# Editing a minibinder against a phage head-tail connector protein

An arginine sits on a loop at the edge of this site, beside a largely hydrophobic surface formed by two helices. It belongs to the target, the phage gp6-like head-tail connector protein from Rhodovulum viride.

Target sequence: MILAEIPPLGVSVEAYKRASHWEGDADNSRIEACLAAAQSAVETATRRPLTLRRVRFETAAGQGRRWWVPVAPARELLGVTWSGASGEIPLDPGAARLLFPDSEPQILFAERALGVVPDGAPLSITLSVGPDIVPPTLAQAVILIARD

Starting binder, 71 residues: MKELRKLFIKFVKNPDEYSTDEIIEVIKKHFSDEEIDRAQKKLEEHEYYYDREAILVLFTLLITEREKRNQ

In silico complex, binder last:
């Protein structure tokens, strides 16, 4: 999984300051850094994104019609590309579908798409993943860690 | 209370060093059955927590409730 962007914080600096009774704005940048680190730790420990973000997964073609997304929830399939001799080549819209986005998210490839991609070619799958709202108890876990 | 937070942070930051069973034993050592039952009822409000996620959420709830009582 490759993040294309810095993930949004699930716990804002202001929410953290209210929860910890922190006064003043002098430490806002330090607090933001602590929240980002705490969020990353919780995401690693739970193997779940806490906020909505775009991610890119790298795999190889020729592994069948289904590819299981290693994170949930998956919100939207944004695109699939494969690497040919001349660069990255997108699959047509509709050549791949996202199934079961909230439970066991999977990408199902159309038979015609499999026929044009050489076996073993690098395949890049871009999705939006993560919840609309950070789960409240995991937000509390982030706060507990950030206070350290 | 500081000890409980340190244990929680240690488990989150070292996910490959501690099994789910080890975390459960720490929870049972430090919290009463009543506290655990009450926190588990709150956990049931969350639809799709998996084993490890569920245990860490339970620990978070337990620490949060204990901190409220001590204030």
């Amino acid at each position: 999984m490759i993040l294309a962007e810095i993930p949004p914080l699930g716990v804002s600096v202001e929410a953290y300051k209210r929860a910890s009774h922190w006064e003043g704005d002098a430490d806002n940048s330090r607090i933001e850094a602590c929240l980002a680190a705490a969020q990353s730790a919780v995401e690693t420990a739970t193997r779940r994104p806490l906020t909505l973000r775009r991610v890119r997964f790298e795999t190889a073609a020729g592994q069948g019609r289904r590819w299981w997304v290693p994170v949930a929830p998956a919100r939207e399939l944004l695109g699939v590309t494969w690497s040919g001799a001349s660069g990255e080549i997108p699959l047509d819209p509709g050549a791949a579908r996202l199934l079961f986005p909230d439970s066991e998210p999977q990408i199902l490839f159309a038979e015609r798409a499999l026929g044009v991609v050489p076996d073993g070619a690098p395949l890049s799958i871009t999705l939006s993943v993560g919840p609309d709202i950070v789960p409240p108890t995991l937000a509390q876990a982030v706060i507990l860690i950030a206070r350290d | 209370m500081k000890e409980l937070r340190k244990l929680f942070i240690k488990f989150v930051k070292n996910p490959d060093e501690y099994s789910t069973d080890e975390i459960i034993e720490v929870i049972k050592k430090h919290f009463s059955d009543e506290e655990i039952d009450r926190a588990q009822k709150k956990l049931e409000e969350h639809e799709y927590y998996y084993d490890r996620e569920a245990i860490l959420v339970l620990f978070t709830l337990l620490i949060t409730e204990r901190e409220k009582r001590n204030q």

That arginine is target R48. The binder lays helices 1 and 4 across the adjoining surface and brings a loop near it. All structures and binding outcomes here are predictions from modelled complexes, not measurements. Each round edits the baseline, the best binder so far.

## Round 1: F8L and V12I

Q: Which way does predicted affinity move with F8L and V12I?

A: Downward. In helix 1, binder F8 rests on target A141, L144 and I145, and binder V12 on target A41, V42 and I145. The variant has no reliable pose, so neither edit can be singled out. The baseline stays.

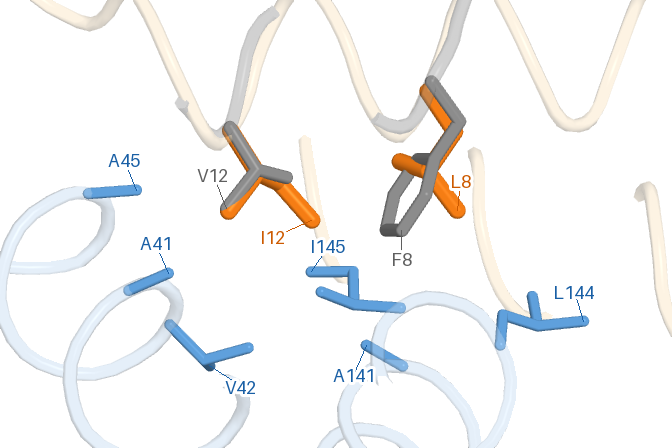
F8L and V12I near target A41, V42, A141, L144 and I145, with old side chains gray, new ones orange and target residues blue. The close-ups each come from a single predicted structure, whose polar contacts are dashed; the text follows the consensus of the predictions, so the two can differ.

## Round 2: K13R, Y50T and R66K

Q: Do K13R, Y50T and R66K strengthen or weaken the modelled complex?

A: They do neither. Binder position 13 only grazes the target, loop position 50 trades a faint touch on target R48 for one on T46, and position 66 makes no lasting contact. None is kept.

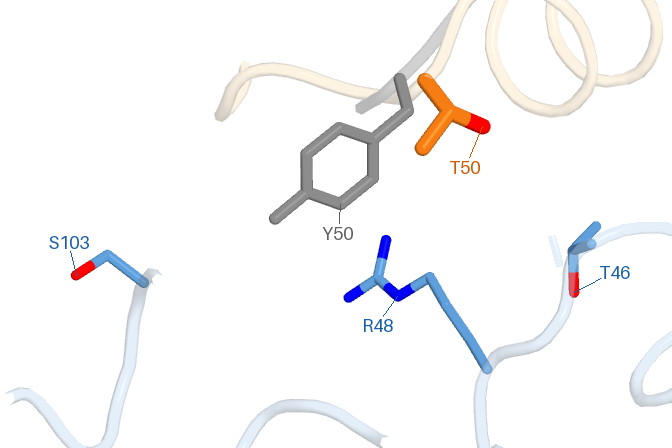
Y50T beside target T46, R48 and S103.

## Round 3: I9V, Y49N and Y50T

Q: How does a binder with I9V, Y49N and Y50T compare with the baseline?

A: It is predicted to outperform it, and all three edits carry forward. Binder V9 retains isoleucine's contacts with target I145 and D148, and T50 brushes target T46. In the binder loop, N49 hydrogen-bonds to target R48, where tyrosine had no steady partner. That bond may help, but the credit is shared.

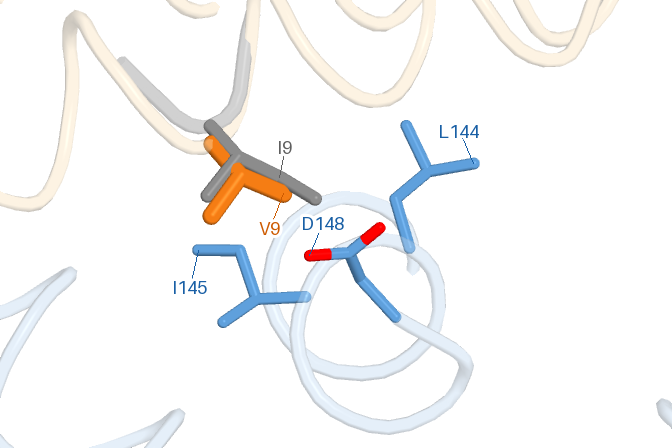
I9V beside target L144, I145 and D148.

## Round 4: F8V

Q: Does the F8V variant gain or lose affinity?

A: It loses predicted affinity and is dropped. Valine only skims target I145, whereas the ring covers A141, L144 and I145, so it is probably too small. Contacts also rearrange elsewhere, with binder N49 losing its hydrogen bond to target R48.

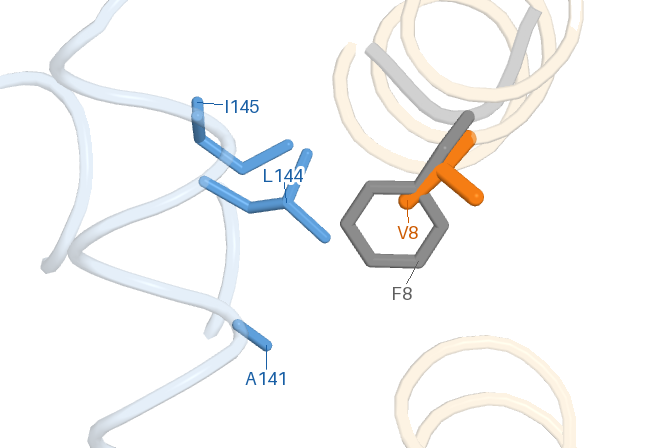
F8V beside target A141, L144 and I145.

## Round 5: K13R and E47R

Q: How would K13R and E47R change engagement with the target?

A: They strengthen it in the model, and both are kept. Binder position 13 remains peripheral. Binder R47 lies against target S103, where glutamate only grazed target R48, and binder N49 gains hydrogen bonds to the backbone of target R47 and A72. The loop edit seems the likelier cause, though it is not isolated.

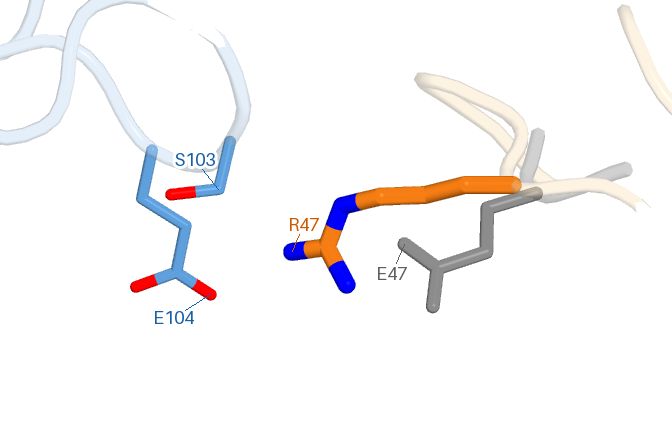
E47R beside target S103 and E104.

## Round 6: F8Y

Q: Is F8Y a gain, a loss or neutral for binding?

A: A predicted loss, so F8 stays. Tyrosine still meets target L144 and I145 but leaves A141, and binder N49 loses its bonds to the target backbone. The added hydroxyl probably fits this nonpolar patch poorly.

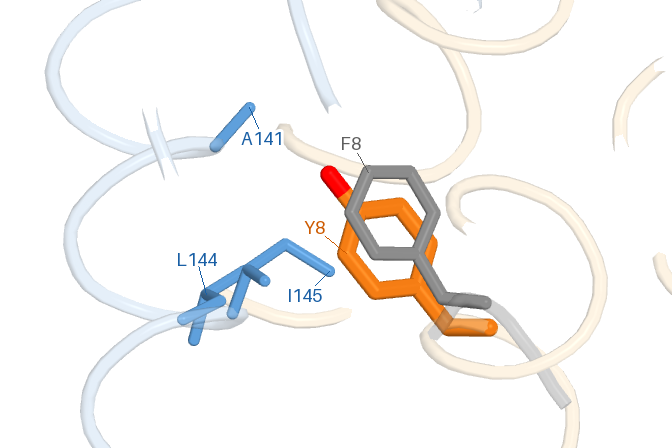
F8Y beside target A141, L144 and I145.

## Round 7: L56I

Q: In which direction does L56I move computed affinity?

A: Upward, and it joins the baseline. Both side chains sit against target A45 from binder helix 4, so the contacts do not explain the gain.

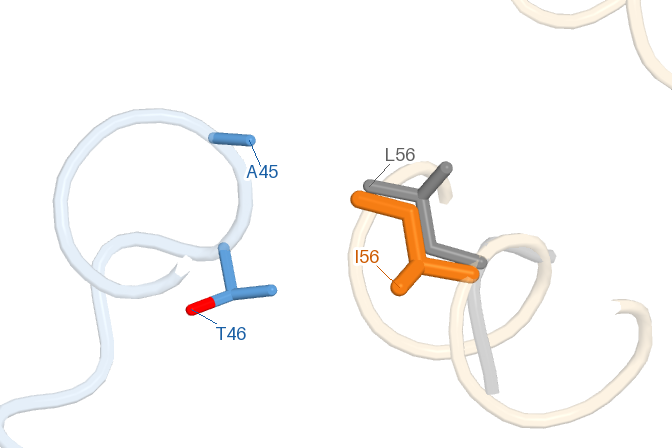
L56I beside target A45 and T46.

## Round 8: N49W and V57T

Q: Do N49W and V57T make the complex stronger or weaker?

A: Neither, by prediction, and they are set aside. Tryptophan gives up asparagine's hydrogen bonds but spreads over target R48, A72, D102, S103 and P105. Binder T57, in helix 4, keeps target T137 and loses L138. Broader packing may offset these losses.

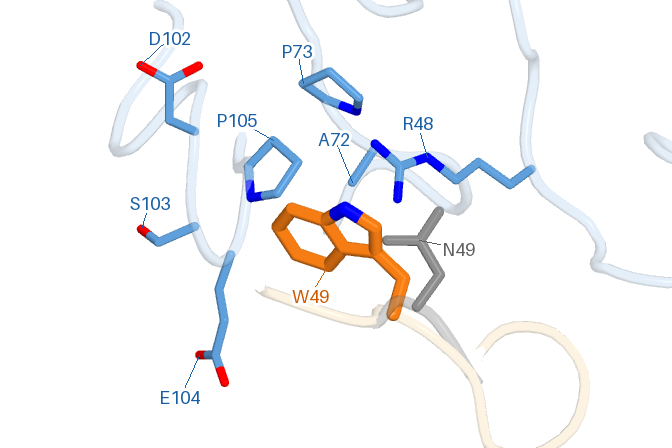
N49W among target R48, A72, D102, S103 and P105.

## Round 9: T60E and T64Q

Q: How do T60E and T64Q fare against the baseline?

A: They are predicted to underperform it badly and are discarded. In helix 4, binder T60 nestles against target T137, Q140 and A141, while T64 just reaches Q140. No dependable pose emerges. A longer, charged side chain may not fit at 60, but the edits are not separated.

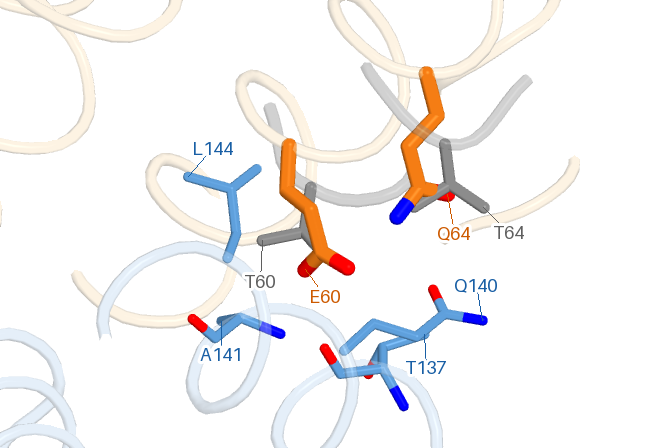
T60E and T64Q near target T137, Q140, A141 and L144.

## Round 10: R47D

Q: Does the binder gain or lose affinity with R47D?

A: It loses modelled affinity, so arginine stays. The backbone hydrogen bond from binder position 47 to target R48 fades to slight contact, and binder N49 loses its bonds to the target backbone. With target E104 nearby, an acid may be unwelcome, which also fits the earlier glutamate.

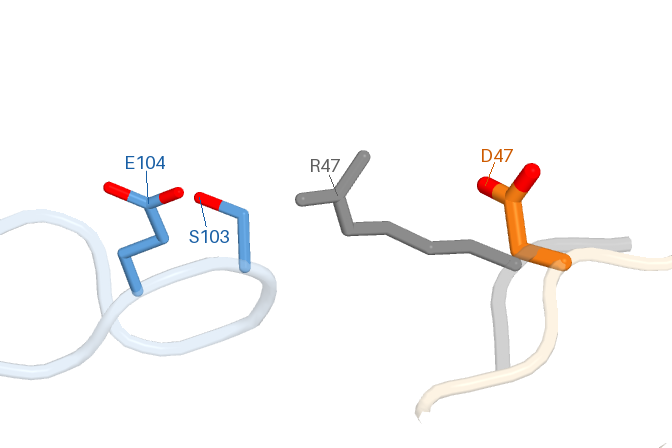
R47D beside target S103 and E104.

## Round 11: F8L, I56L and V57L

Q: What would F8L, I56L and V57L do to engagement?

A: They weaken predicted engagement sharply, and none is kept. They remove the ring over target A141, L144 and I145, undo the gain beside A45, and enlarge the side chain on T137 and L138. As in the earlier F8L variant, the pose is too uncertain to read.

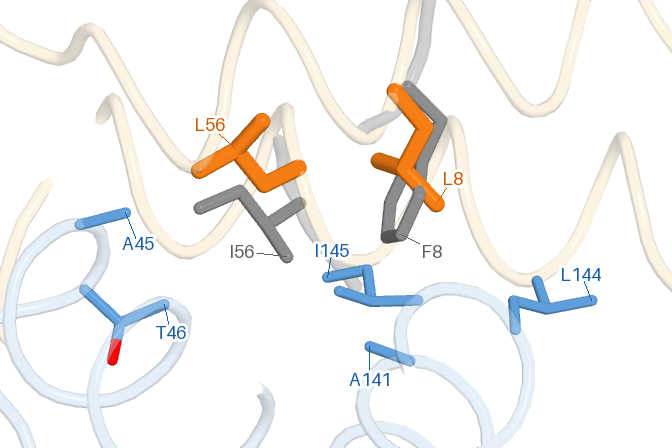
F8L and I56L near target A45, A141, L144 and I145.

## Round 12: R5S, R13E and E53M

Q: Do R5S, R13E and E53M count as a gain, a loss or neutral?

A: A large predicted loss, leaving the baseline in place. Binder S5 removes a like-charge pairing with target R147 but gives up packing on L144, and E13 stays marginal. Binder M53, in helix 4, touches target T46 and R48 without glutamate's salt bridge to R48, and binder N49 loses its hydrogen bonds. The missing bridge is a plausible contributor.

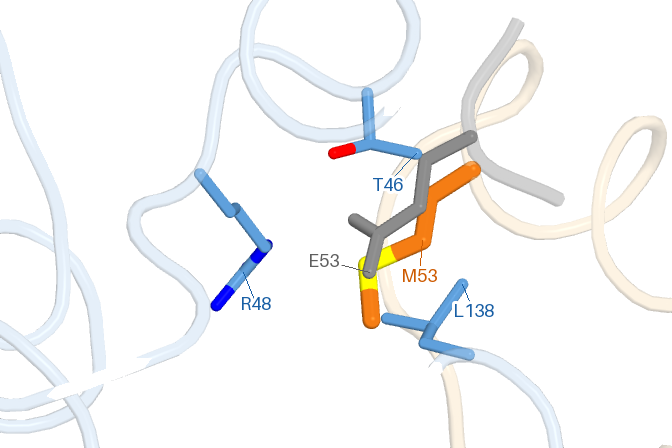
E53M beside target T46, R48 and L138.

## Round 13: V9M and E53Q

Q: Where does expected affinity go with V9M and E53Q?

A: Far downward, and both are dropped. Methionine lengthens the side chain facing target I145 and D148, and glutamine removes the charge facing R48. Without a trustworthy pose, their effects cannot be told apart.

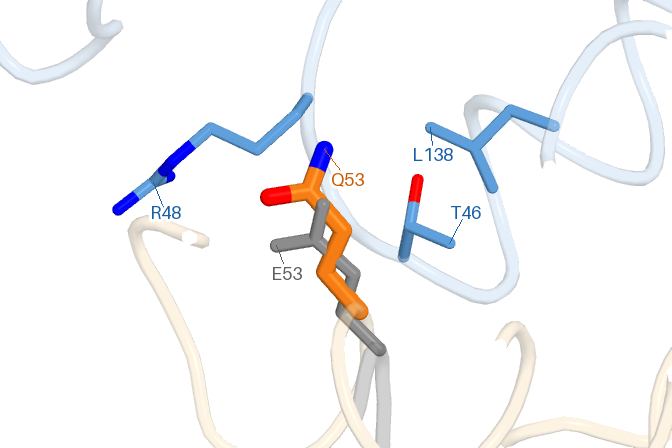
E53Q beside target T46, R48 and L138.

## Round 14: N49V

Q: Does N49V strengthen or weaken the complex?

A: It greatly weakens the modelled complex and is not kept. The pose shifts, taking binder position 49 from target R47, R48 and A72 over to T137 and Q140. Valine offers neither asparagine's side-chain hydrogen bonds nor tryptophan's broad surface, which may leave the loop unanchored.

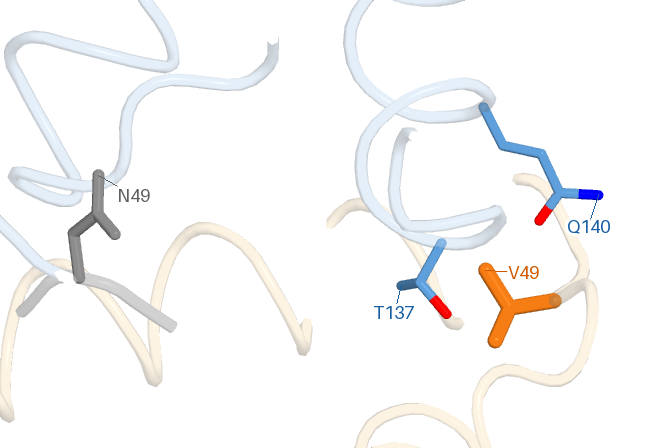
N49V near target T137 and Q140, with the old binder laid onto the new pose.

## Round 15: N49Y and E53D

Q: How does the N49Y and E53D variant measure up to the baseline?

A: It is predicted to fall short, so the baseline holds. Binder Y49 touches target A72 but lacks asparagine's hydrogen bonds. The shorter D53 keeps the salt bridge to target R48 while no longer packing against it. Either edit could be responsible.

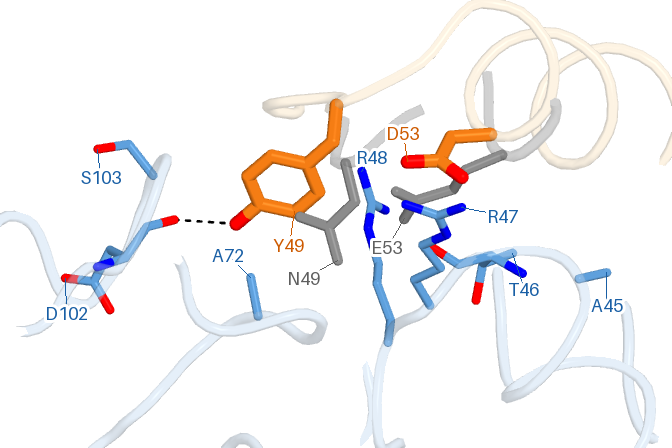
N49Y and E53D near target T46, R47, R48 and A72.

## Round 16: E53Q

Q: Does E53Q alone gain or lose affinity?

A: It loses a great deal of predicted affinity and is discarded. Glutamine settles on target T46 and L138, the salt bridge to R48 disappears, and binder N49 loses its hydrogen bonds. Since glutamine is about glutamate's size, the charge appears to be what matters.

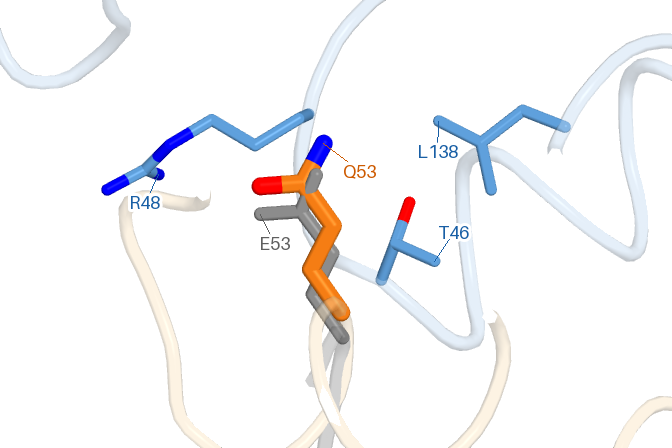
E53Q beside target T46, R48 and L138.

## Round 17: R13V

Q: How would R13V alter engagement?

A: It strengthens computed engagement and is kept. Binder R13 brushes target A41, I145 and D148, and valine only A41. Elsewhere, binder N49 adds a hydrogen bond to the target T46 backbone and packs on target R47, while binder I56 leaves target A45. The benefit may be indirect, as the local contacts do not explain it.

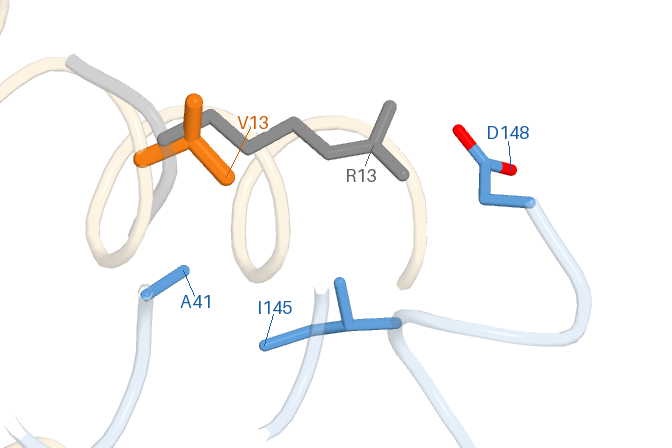
R13V beside target A41, I145 and D148.

## The final design

The best design carries I9V, K13V, E47R, Y49N, Y50T and L56I. It is predicted to bind far better than the start, with a confidently modelled interface.

Final binder: MKELRKLFVKFVVNPDEYSTDEIIEVIKKHFSDEEIDRAQKKLEEHRYNTDREAIIVLFTLLITEREKRNQ

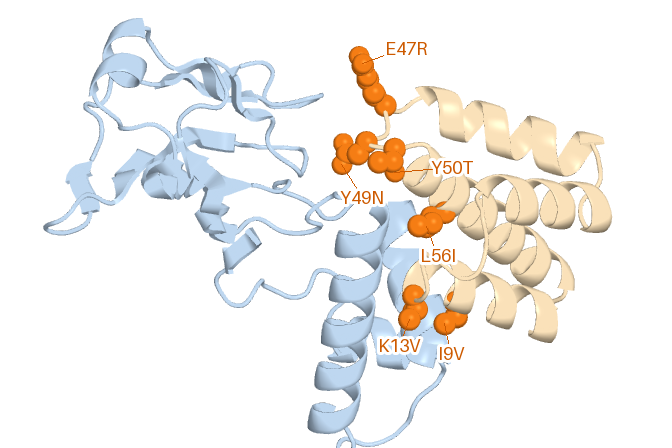
The final complex, with the target pale blue, the binder pale orange and side chains that differ from the start as orange spheres.

## What this target wants

On the target's helices, the predictions favor closely fitted, uncharged side chains. Binder F8 covers target A141, L144 and I145, flanked by V9 and V12. Binder V57 and T60 sit against target T137 and its neighbors, and binder E67 pairs with target R147 at the rim. Isoleucine is preferred to leucine at binder position 56, and valine to arginine at 13, for unclear reasons.

Around target R48, they favor polar partners: binder E53 for the salt bridge, and binder N49 for hydrogen bonds to R48 and the nearby backbone. Tryptophan at 49 is tolerated alongside V57T, and arginine suits binder position 47.

They argue against shrinking F8 or adding a hydroxyl to it, neutralizing E53, placing valine at 49 or an acid at 47, and combining T60E with T64Q.